# Fitting a Nanobody to a Greasy Groove on a Bacterial Nucleotidase

The target is a YfbR-like 5'-deoxynucleotidase from *Pasteurella multocida*, an enzyme of a family that removes phosphate from deoxynucleoside monophosphates. The binder is a nanobody, a single antibody domain that usually grips its target with three variable loops, CDR1 to CDR3. Everything below, structures and outcomes alike, is computed by a prediction model rather than measured, and real binding may differ. Residues are numbered sequentially along each chain.

Target sequence: MAIYLTHSNRVINFQEPEKSDIHIDDIVHHLSMIPRFGGKLDRHYSVLDHSVYVGMIAKTFLKADDETAFAALMHDAQEAFLGDIPSRLKSLLPDYKAIEKSFEKVIQEKFNISMSETIKTFVKCADLLALKAEKEAFINTPID

Starting nanobody: EVQLVESGGGLVQAGGSLRLSCVASGIGARLDFMAWYRQPPGNERDWVATIKDGVTLYADSVKGRFTVSRDNAKNTLYLQMNSLEPEDTATYYCWDVYRKIWGQGTLVTVSS

Backbone model:
Amino acid sequence: MAIYLTHSNRVINFQEPEKSDIHIDDIVHHLSMIPRFGGKLDRHYSVLDHSVYVGMIAKTFLKADDETAFAALMHDAQEAFLGDIPSRLKSLLPDYKAIEKSFEKVIQEKFNISMSETIKTFVKCADLLALKAEKEAFINTPID
Amino acid sequence: EVQLVESGGGLVQAGGSLRLSCVASGIGARLDFMAWYRQPPGNERDWVATIKDGVTLYADSVKGRFTVSRDNAKNTLYLQMNSLEPEDTATYYCWDVYRKIWGQGTLVTVSS
Repeated sequence: MAIYLTHSNRVINFQEPEKSDIHIDDIVHHLSMIPRFGGKLDRHYSVLDHSVYVGMIAKTFLKADDETAFAALMHDAQEAFLGDIPSRLKSLLPDYKAIEKSFEKVIQEKFNISMSETIKTFVKCADLLALKAEKEAFINTPID
Repeated sequence: EVQLVESGGGLVQAGGSLRLSCVASGIGARLDFMAWYRQPPGNERDWVATIKDGVTLYADSVKGRFTVSRDNAKNTLYLQMNSLEPEDTATYYCWDVYRKIWGQGTLVTVSS
């Protein structure tokens, strides 16, 4: 049985996520407790911190409208339930990626997030800018 | 109204170079937030590069080989493509992100 209890004791079925089971209070709480970079940093920096930073870059630097900035803020929301898996590891796990896409779709439907080419461009750019800054600020390795 | 026209595409041997141009025209034309996309034959458009206020970003597949730049005096965006591979074969489009305008595209064919 592929069932998960959220922080608020709501039931998530990993095989069949429903928008009625997904709530913003769980997303915010869960993301605040998930460390970026798999926990290798010397300090706590959460997926929530990253998400807020991506939203801020979209809004303030890229001059995104509110809809687009919200899409940027929410772009990793599925990780609240699925964890923050490195992208190279995800590429080896097609079943995980399929589940991730189903959660992304349900979250987008729940919160009325459109992923037009324009919004995708803003989100991608904001995410890459955040990643660059995070690597420079928190990681003692060269940026690739 | 703003229009974008790409040029500089053509047939090139693997390992070769091309420079694409995207000329913006019309009232309100500015190169403030621009991107390059490409559409390989039979595939969807893929992001290639972005330029915003001097900040440049590249897809991993082209990083180190492609360079985006602009000449504001000529209202022209450039994509310098070096070390071209057959997998770079596509129709290349410039995209004005704020004004949501695509150019008509320029075909690049890289032969092995």

In the predicted complex, the nanobody sits on a patch built from target helices and a short loop. The middle of the patch is oily: target Phe61, Leu62, Phe122, Cys125, Leu128 and Leu129. Around it lie more polar residues, including target Lys63, Thr118, Thr121 and Lys124.

All three binder loops take part. Phe33 in CDR1 rests against target Leu62, Phe122 and Cys125. In CDR2, Thr50 and Leu57 cover the Cys125 end, while Lys52 reaches Phe61 and Leu62. In CDR3, Trp95 and Lys100 lie by Thr118, Val97 touches Thr121 and Phe122, and Tyr98 sits over Leu62, Lys63 and Phe122. Two framework residues, Tyr37 and Trp47, add contacts with Thr121, Lys124 and Leu128.

Each variant below is compared with the working design, meaning the best one so far.

## 1. Tyr98→Asp

All told, the Tyr98→Asp variant is predicted to bind the target more weakly, so the starting design remains the working design. Tyr98, in CDR3, lies against target Leu62, Lys63 and Phe122, and its side chain hydrogen-bonds to the backbone of Leu62. With Asp there, the model finds no placement it trusts. A likely reason is that a small, charged side chain can't replace an aromatic ring beside Leu62 and Phe122.

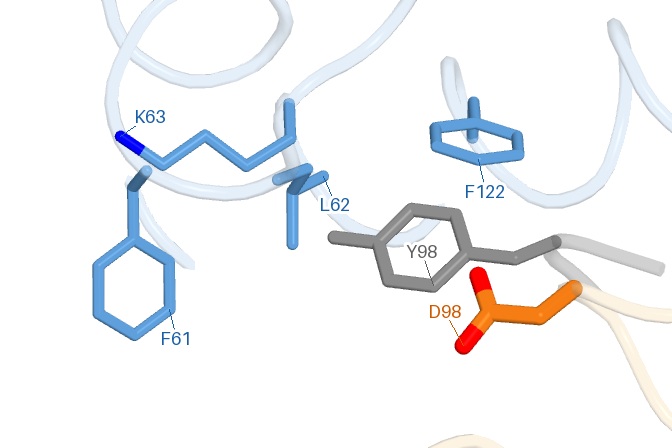
Tyr98→Asp in close-up, with the old side chain in gray, the new one in orange and target residues Phe61, Leu62, Lys63 and Phe122 in blue. Each close-up shows one of several predicted models, with close polar atoms joined by dashes; the text follows the consensus of the predictions, so the two can differ.

## 2. Trp95→Arg

The Trp95→Arg variant of this binder is predicted to be stronger than the working design, and it takes over that role. Trp95, also in CDR3, rests against target Thr118. Arg95 meets the same threonine with a hydrogen bond. Thr118 is small and polar, so a side chain that can hydrogen-bond probably suits it better than a broad, mostly oily ring.

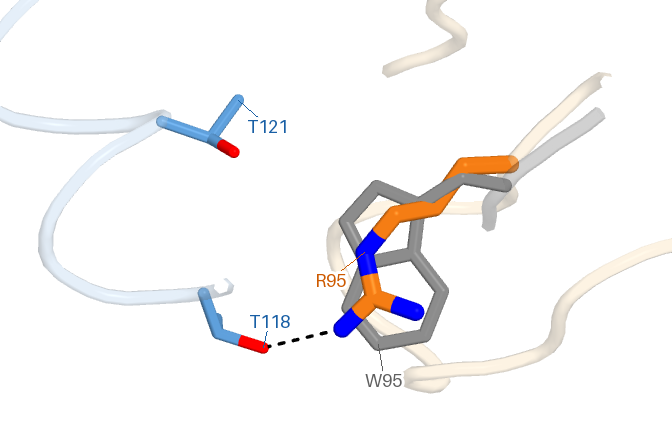
Trp95→Arg in close-up, with target residues Thr118 and Thr121.

## 3. Asp53→Glu/Leu57→Arg

What happens to predicted binding with Asp53→Glu/Leu57→Arg is that it goes down, and by a lot; the Arg95 design stays in place. Both changes are in CDR2. Asp53 only grazes target Phe61, whereas Leu57 nestles among Cys125, Leu128 and Leu129. Neither new side chain gets a reliable position. Putting a positive charge into that oily pocket is the more obvious problem, but the two changes came together and their effects can't be separated.

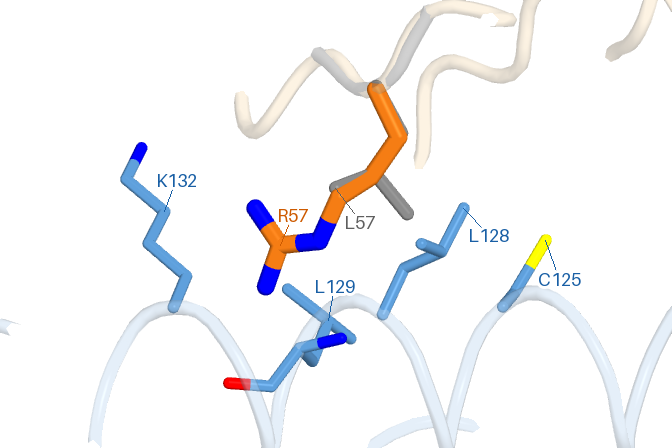
Leu57→Arg, laid onto the earlier design's pose, with target residues Cys125, Leu128, Leu129 and Lys132.

## 4. Phe33→Tyr/Thr50→Val

The predicted binding outcome for Phe33→Tyr/Thr50→Val, with the working design as the point of comparison, is a large loss, and neither change is kept. Phe33 in CDR1 touches target Leu62, Phe122 and Cys125, and Thr50 in CDR2 also touches Cys125. In the variant, both contacts lack a dependable model. Tyrosine adds a polar hydroxyl to a ring in oily surroundings, which may be costly, though the valine could equally be to blame.

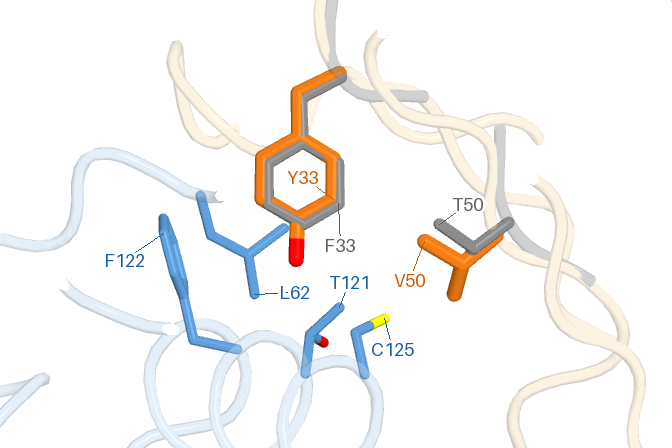
Phe33→Tyr/Thr50→Val, laid onto the earlier design's pose, with target residues Leu62, Thr121, Phe122 and Cys125.

## 5. Phe33→Leu

For this binder, Phe33→Leu is predicted to hinder binding badly, so the working design keeps its phenylalanine. This is the same CDR1 position, now changed alone. Leucine is still oily, but it is smaller and has no ring, and the model can't place it with confidence against Leu62, Phe122 and Cys125. Lost aromatic surface is a plausible cause in this version of the binder.

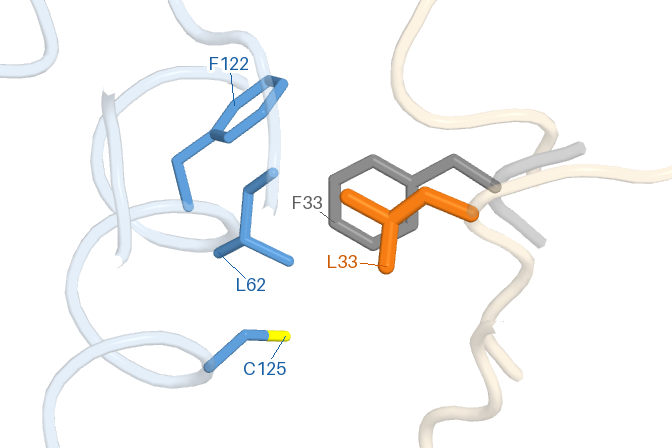
Phe33→Leu in close-up, with target residues Leu62, Phe122 and Cys125.

## 6. Tyr98→His

All told, the Tyr98→His variant is predicted to bind the target more weakly, and Tyr98 stays. Histidine keeps much of what tyrosine does: the hydrogen bond to the backbone of target Leu62 and the contacts with Lys63 and Phe122. It gives up the packing on Leu62 itself. Elsewhere, Arg95 gains packing on Thr118, while Phe33 loses touch with Cys125. The smaller ring probably covers less of the oily surface.

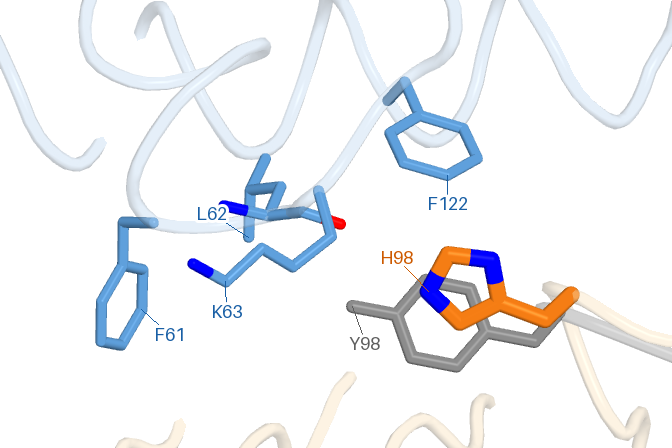
Tyr98→His in close-up, with target residues Phe61, Leu62, Lys63 and Phe122.

## 7. Tyr98→Arg

The Tyr98→Arg variant of this binder is predicted to be far weaker than the working design, which carries on unchanged. Tyrosine's contacts with target Leu62, Lys63 and Phe122 give way to an arginine with no trustworthy position. Arginine is long enough to reach, but it brings a positive charge close to the target's own Lys63, and repulsion there may add to the loss of the ring.

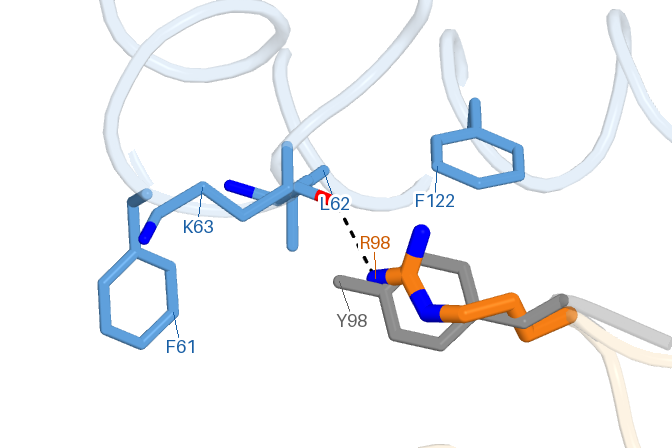
Tyr98→Arg in close-up, with target residues Phe61, Leu62, Lys63 and Phe122.

## 8. Tyr98→Asp, with Arg95 in place

What happens to predicted binding with Tyr98→Asp is that it goes down sharply, leaving the working design as it was. This change was first tried when residue 95 was still tryptophan; here it is made beside Arg95. Again, the model offers no convincing pose for the aspartate. Its negative charge might have been expected to suit target Lys63, but that evidently doesn't make up for the missing aromatic ring.

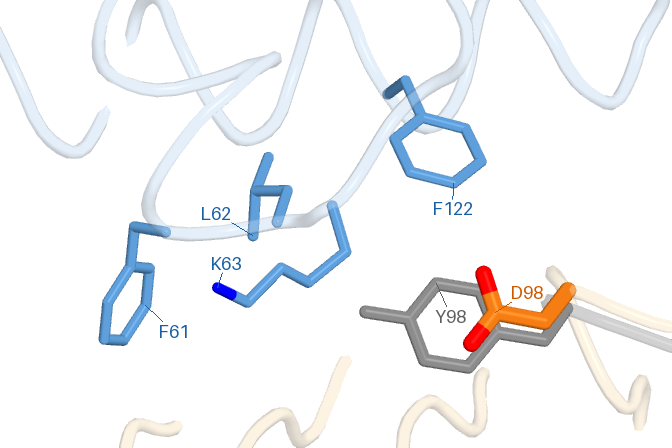
Tyr98→Asp in the Arg95 design, with target residues Phe61, Leu62, Lys63 and Phe122.

## 9. Lys52→His

The predicted binding outcome for Lys52→His, with the working design as the point of comparison, is a loss, and Lys52 is retained. Lys52, in CDR2, packs on target Phe61 and Leu62 and hydrogen-bonds to the backbone of Phe61. His52 still packs on both residues, but the hydrogen bond is gone. That missing bond is the simplest explanation, since histidine is shorter than lysine.

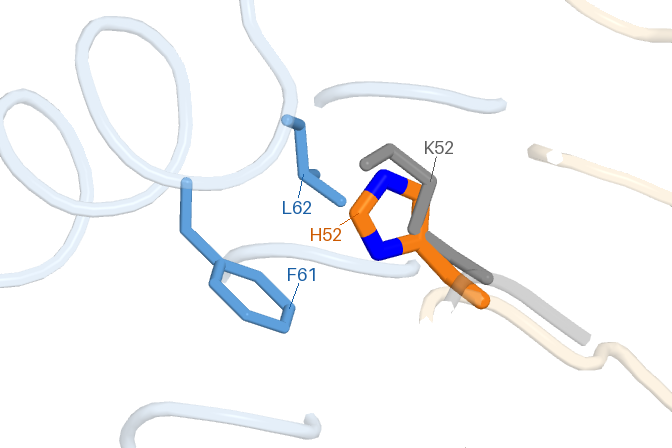
Lys52→His in close-up, with target residues Phe61 and Leu62.

## 10. Asp53→Thr

For this binder, Asp53→Thr is predicted to hinder binding, so Asp53 remains. The residue sits in CDR2 at the edge of the interface, where it makes only marginal contact with target Phe61. Threonine makes the same marginal contact. Nothing in the contacts accounts for the drop, and the cause stays open.

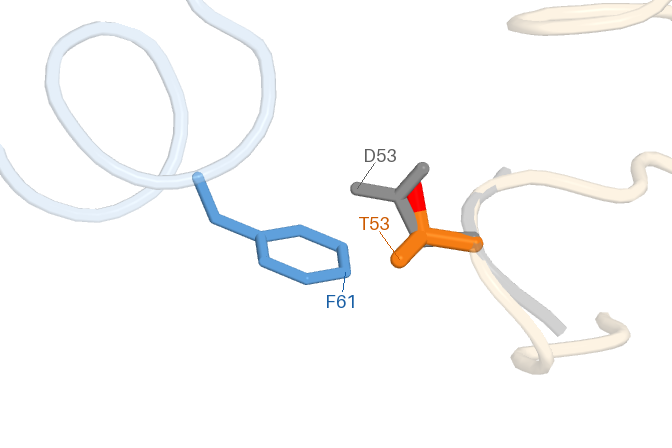
Asp53→Thr in close-up, with target residue Phe61.

## 11. Val97→Leu

All told, the Val97→Leu variant is predicted to bind the target more strongly, and it becomes the working design, now with both Arg95 and Leu97. Val97, in CDR3, touches target Thr121 and Phe122. Leu97 holds on to Thr121 but not Phe122, while framework Tyr37 now packs on Thr121 and Phe33 lets go of Cys125. The contact changes are mixed; a slightly larger oily side chain may simply fill this spot better.

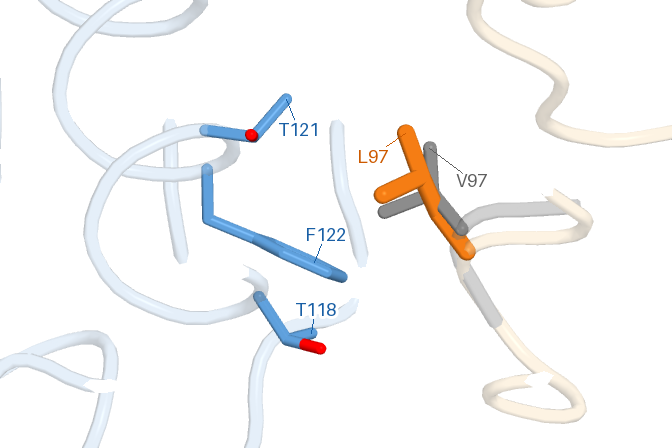
Val97→Leu in close-up, with target residues Thr118, Thr121 and Phe122.

## 12. Phe33→Trp/Leu97→Ala

The Phe33→Trp/Leu97→Ala variant of this binder is predicted to be far weaker than the working design, and both changes are dropped. Phe33 packs on target Leu62 and Phe122, and Leu97 on Thr121. After the swap, neither position is modelled with any certainty. One side chain grows and the other shrinks, so the fit may suffer from crowding, from a gap or from both; the pair can't tell us which.

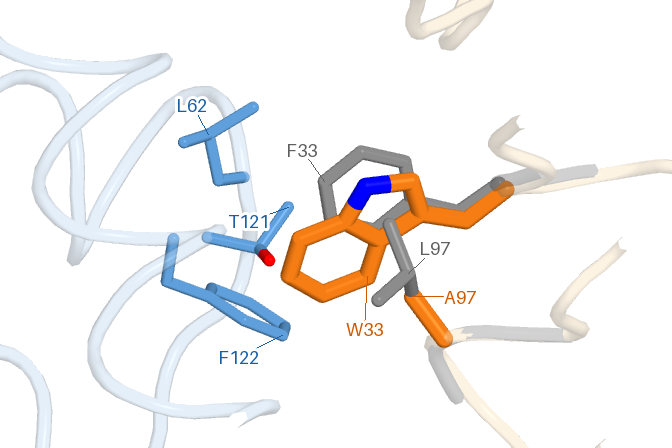
Phe33→Trp/Leu97→Ala, laid onto the earlier design's pose, with target residues Leu62, Thr121 and Phe122.

## 13. Leu97→Phe

What happens to predicted binding with Leu97→Phe is that it falls steeply, so Leu97 stays. Leucine's packing on target Thr121 is replaced by a phenylalanine the model can't settle. Both side chains are oily, which points to size or shape: the aromatic ring is probably too bulky for this spot.

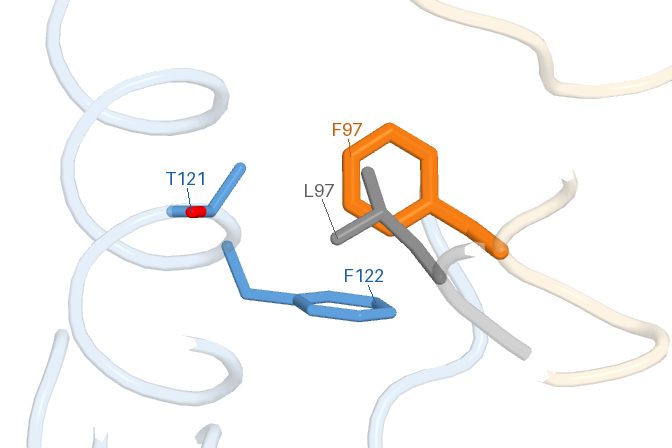
Leu97→Phe in close-up, with target residues Thr121 and Phe122.

## 14. Asp53→Ser/Tyr98→Asn

The predicted binding outcome for Asp53→Ser/Tyr98→Asn, with the working design as the point of comparison, is a heavy loss, and neither change goes forward. Ser53 packs on target Phe61, which Asp53 only grazed. Asn98, however, holds no lasting contact with the target, so Tyr98's hydrogen bond and its packing on Leu62, Lys63 and Phe122 all disappear. Asparagine is polar but has no ring, which may explain much of the drop, though the changes weren't tested apart.

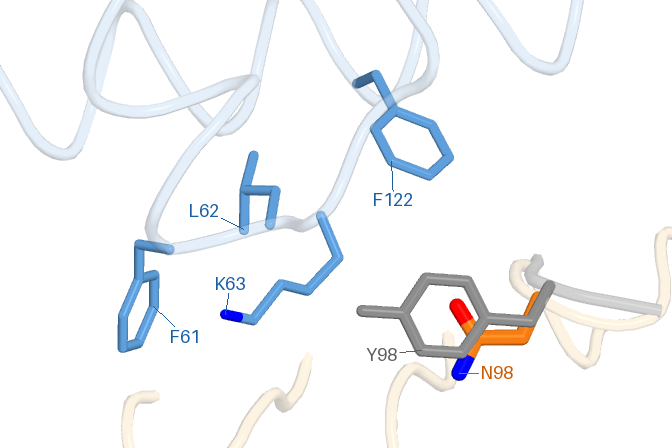
Tyr98→Asn in close-up, with target residues Phe61, Leu62, Lys63 and Phe122.

## 15. Lys52→Arg

For this binder, Lys52→Arg is predicted to hinder binding severely, and the lysine is kept. In the working design, Lys52 packs on target Phe61 and Leu62. Arginine carries the same positive charge, yet the model gives it no firm position. Charge alone is therefore not enough here; arginine's bulkier head group may fit poorly.

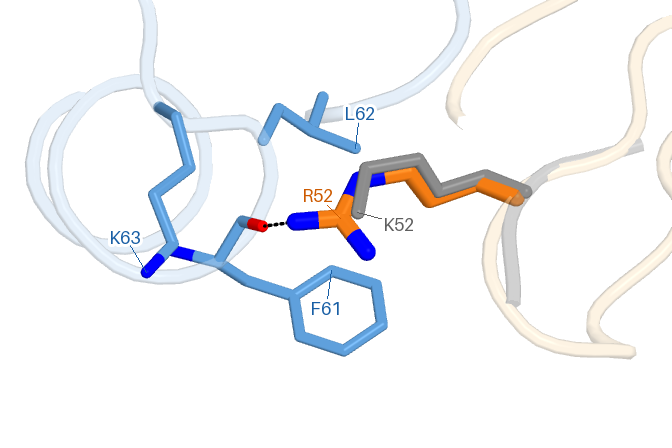
Lys52→Arg in close-up, with target residues Phe61, Leu62 and Lys63.

## 16. Lys100→Phe

All told, the Lys100→Phe variant is predicted to bind the target much more weakly, so Lys100 remains. This CDR3 residue has only a light contact with target Thr118 in the working design, and its replacement has no believable pose. The change trades a positive charge for an oily ring near polar Thr118 and acidic Glu117, which seems a poor match.

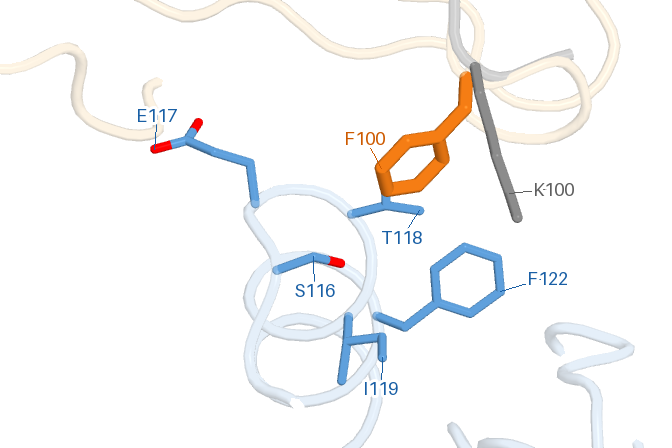
Lys100→Phe, laid onto the earlier design's pose, with target residues Ser116, Glu117, Thr118, Ile119 and Phe122.

## 17. Phe33→Leu/Tyr98→His

The Phe33→Leu/Tyr98→His variant of this binder is predicted to be stronger than the working design, and it takes its place. Leu33 keeps Phe33's contacts with target Leu62 and Phe122. His98 keeps the hydrogen bond to the backbone of Leu62 and the packing on Lys63 and Phe122, losing only the packing on Leu62. Nearby, Trp47 now also packs on Thr121, and Leu97 on Phe122.

Each change was predicted to hurt when made alone, but that was before Val97→Leu. The two smaller side chains may let their neighbors settle closer, with Leu97 perhaps helping; no variant separates these possibilities.

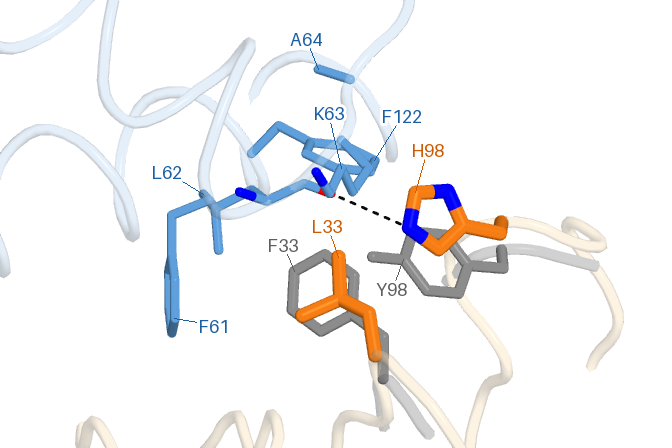
Phe33→Leu/Tyr98→His in close-up, with target residues Phe61, Leu62, Lys63, Ala64 and Phe122.

## The final design

The last variant is the best of the series. It carries Phe33→Leu, Trp95→Arg, Val97→Leu and Tyr98→His, and it is predicted to bind far better than the starting design, with moderate confidence in the modelled interface.

Final nanobody: EVQLVESGGGLVQAGGSLRLSCVASGIGARLDLMAWYRQPPGNERDWVATIKDGVTLYADSVKGRFTVSRDNAKNTLYLQMNSLEPEDTATYYCRDLHRKIWGQGTLVTVSS

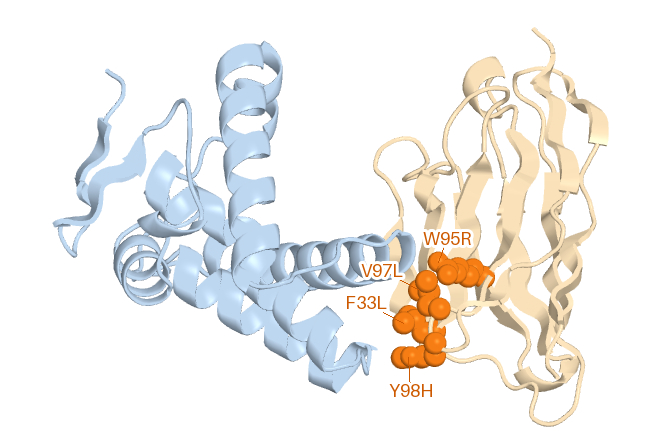
The whole final complex, with the target in pale blue, the binder in pale orange and the side chains that differ from the start as orange spheres.

## What this target wants from a binder

The predictions favor an oily center with a few well-placed polar contacts. Over target Leu62 and Phe122, position 98 needs a ring that can also hydrogen-bond to the backbone of Leu62. Tyrosine and histidine both do this, and which is better seems to depend on the neighbors. Aspartate and arginine fared badly there, as did asparagine in a paired change.

Position 33 needs an oily side chain matched to its surroundings: phenylalanine in the earlier designs, leucine once His98 and Leu97 are present. Tyrosine and tryptophan appeared only in losing pairs, so the case against them is weaker. Position 97, facing Thr121 and Phe122, favors a mid-sized oily residue. Leucine beats valine, phenylalanine looks too large, and alanine failed only alongside another change.

Beside Thr118, arginine at position 95 is favored over tryptophan, and lysine at position 100 over phenylalanine. Lysine at position 52 suits Phe61 and Leu62 better than histidine or arginine. Asp53 is also best left alone, although its contacts don't show why.

Leu57 and Thr50 cover the Cys125 end of the patch. Their replacements were tested only in pairs, so keeping them is the cautious choice. Above all, the predictions advise against putting charge into the oily center, overfilling snug positions, or judging a side chain without its neighbors.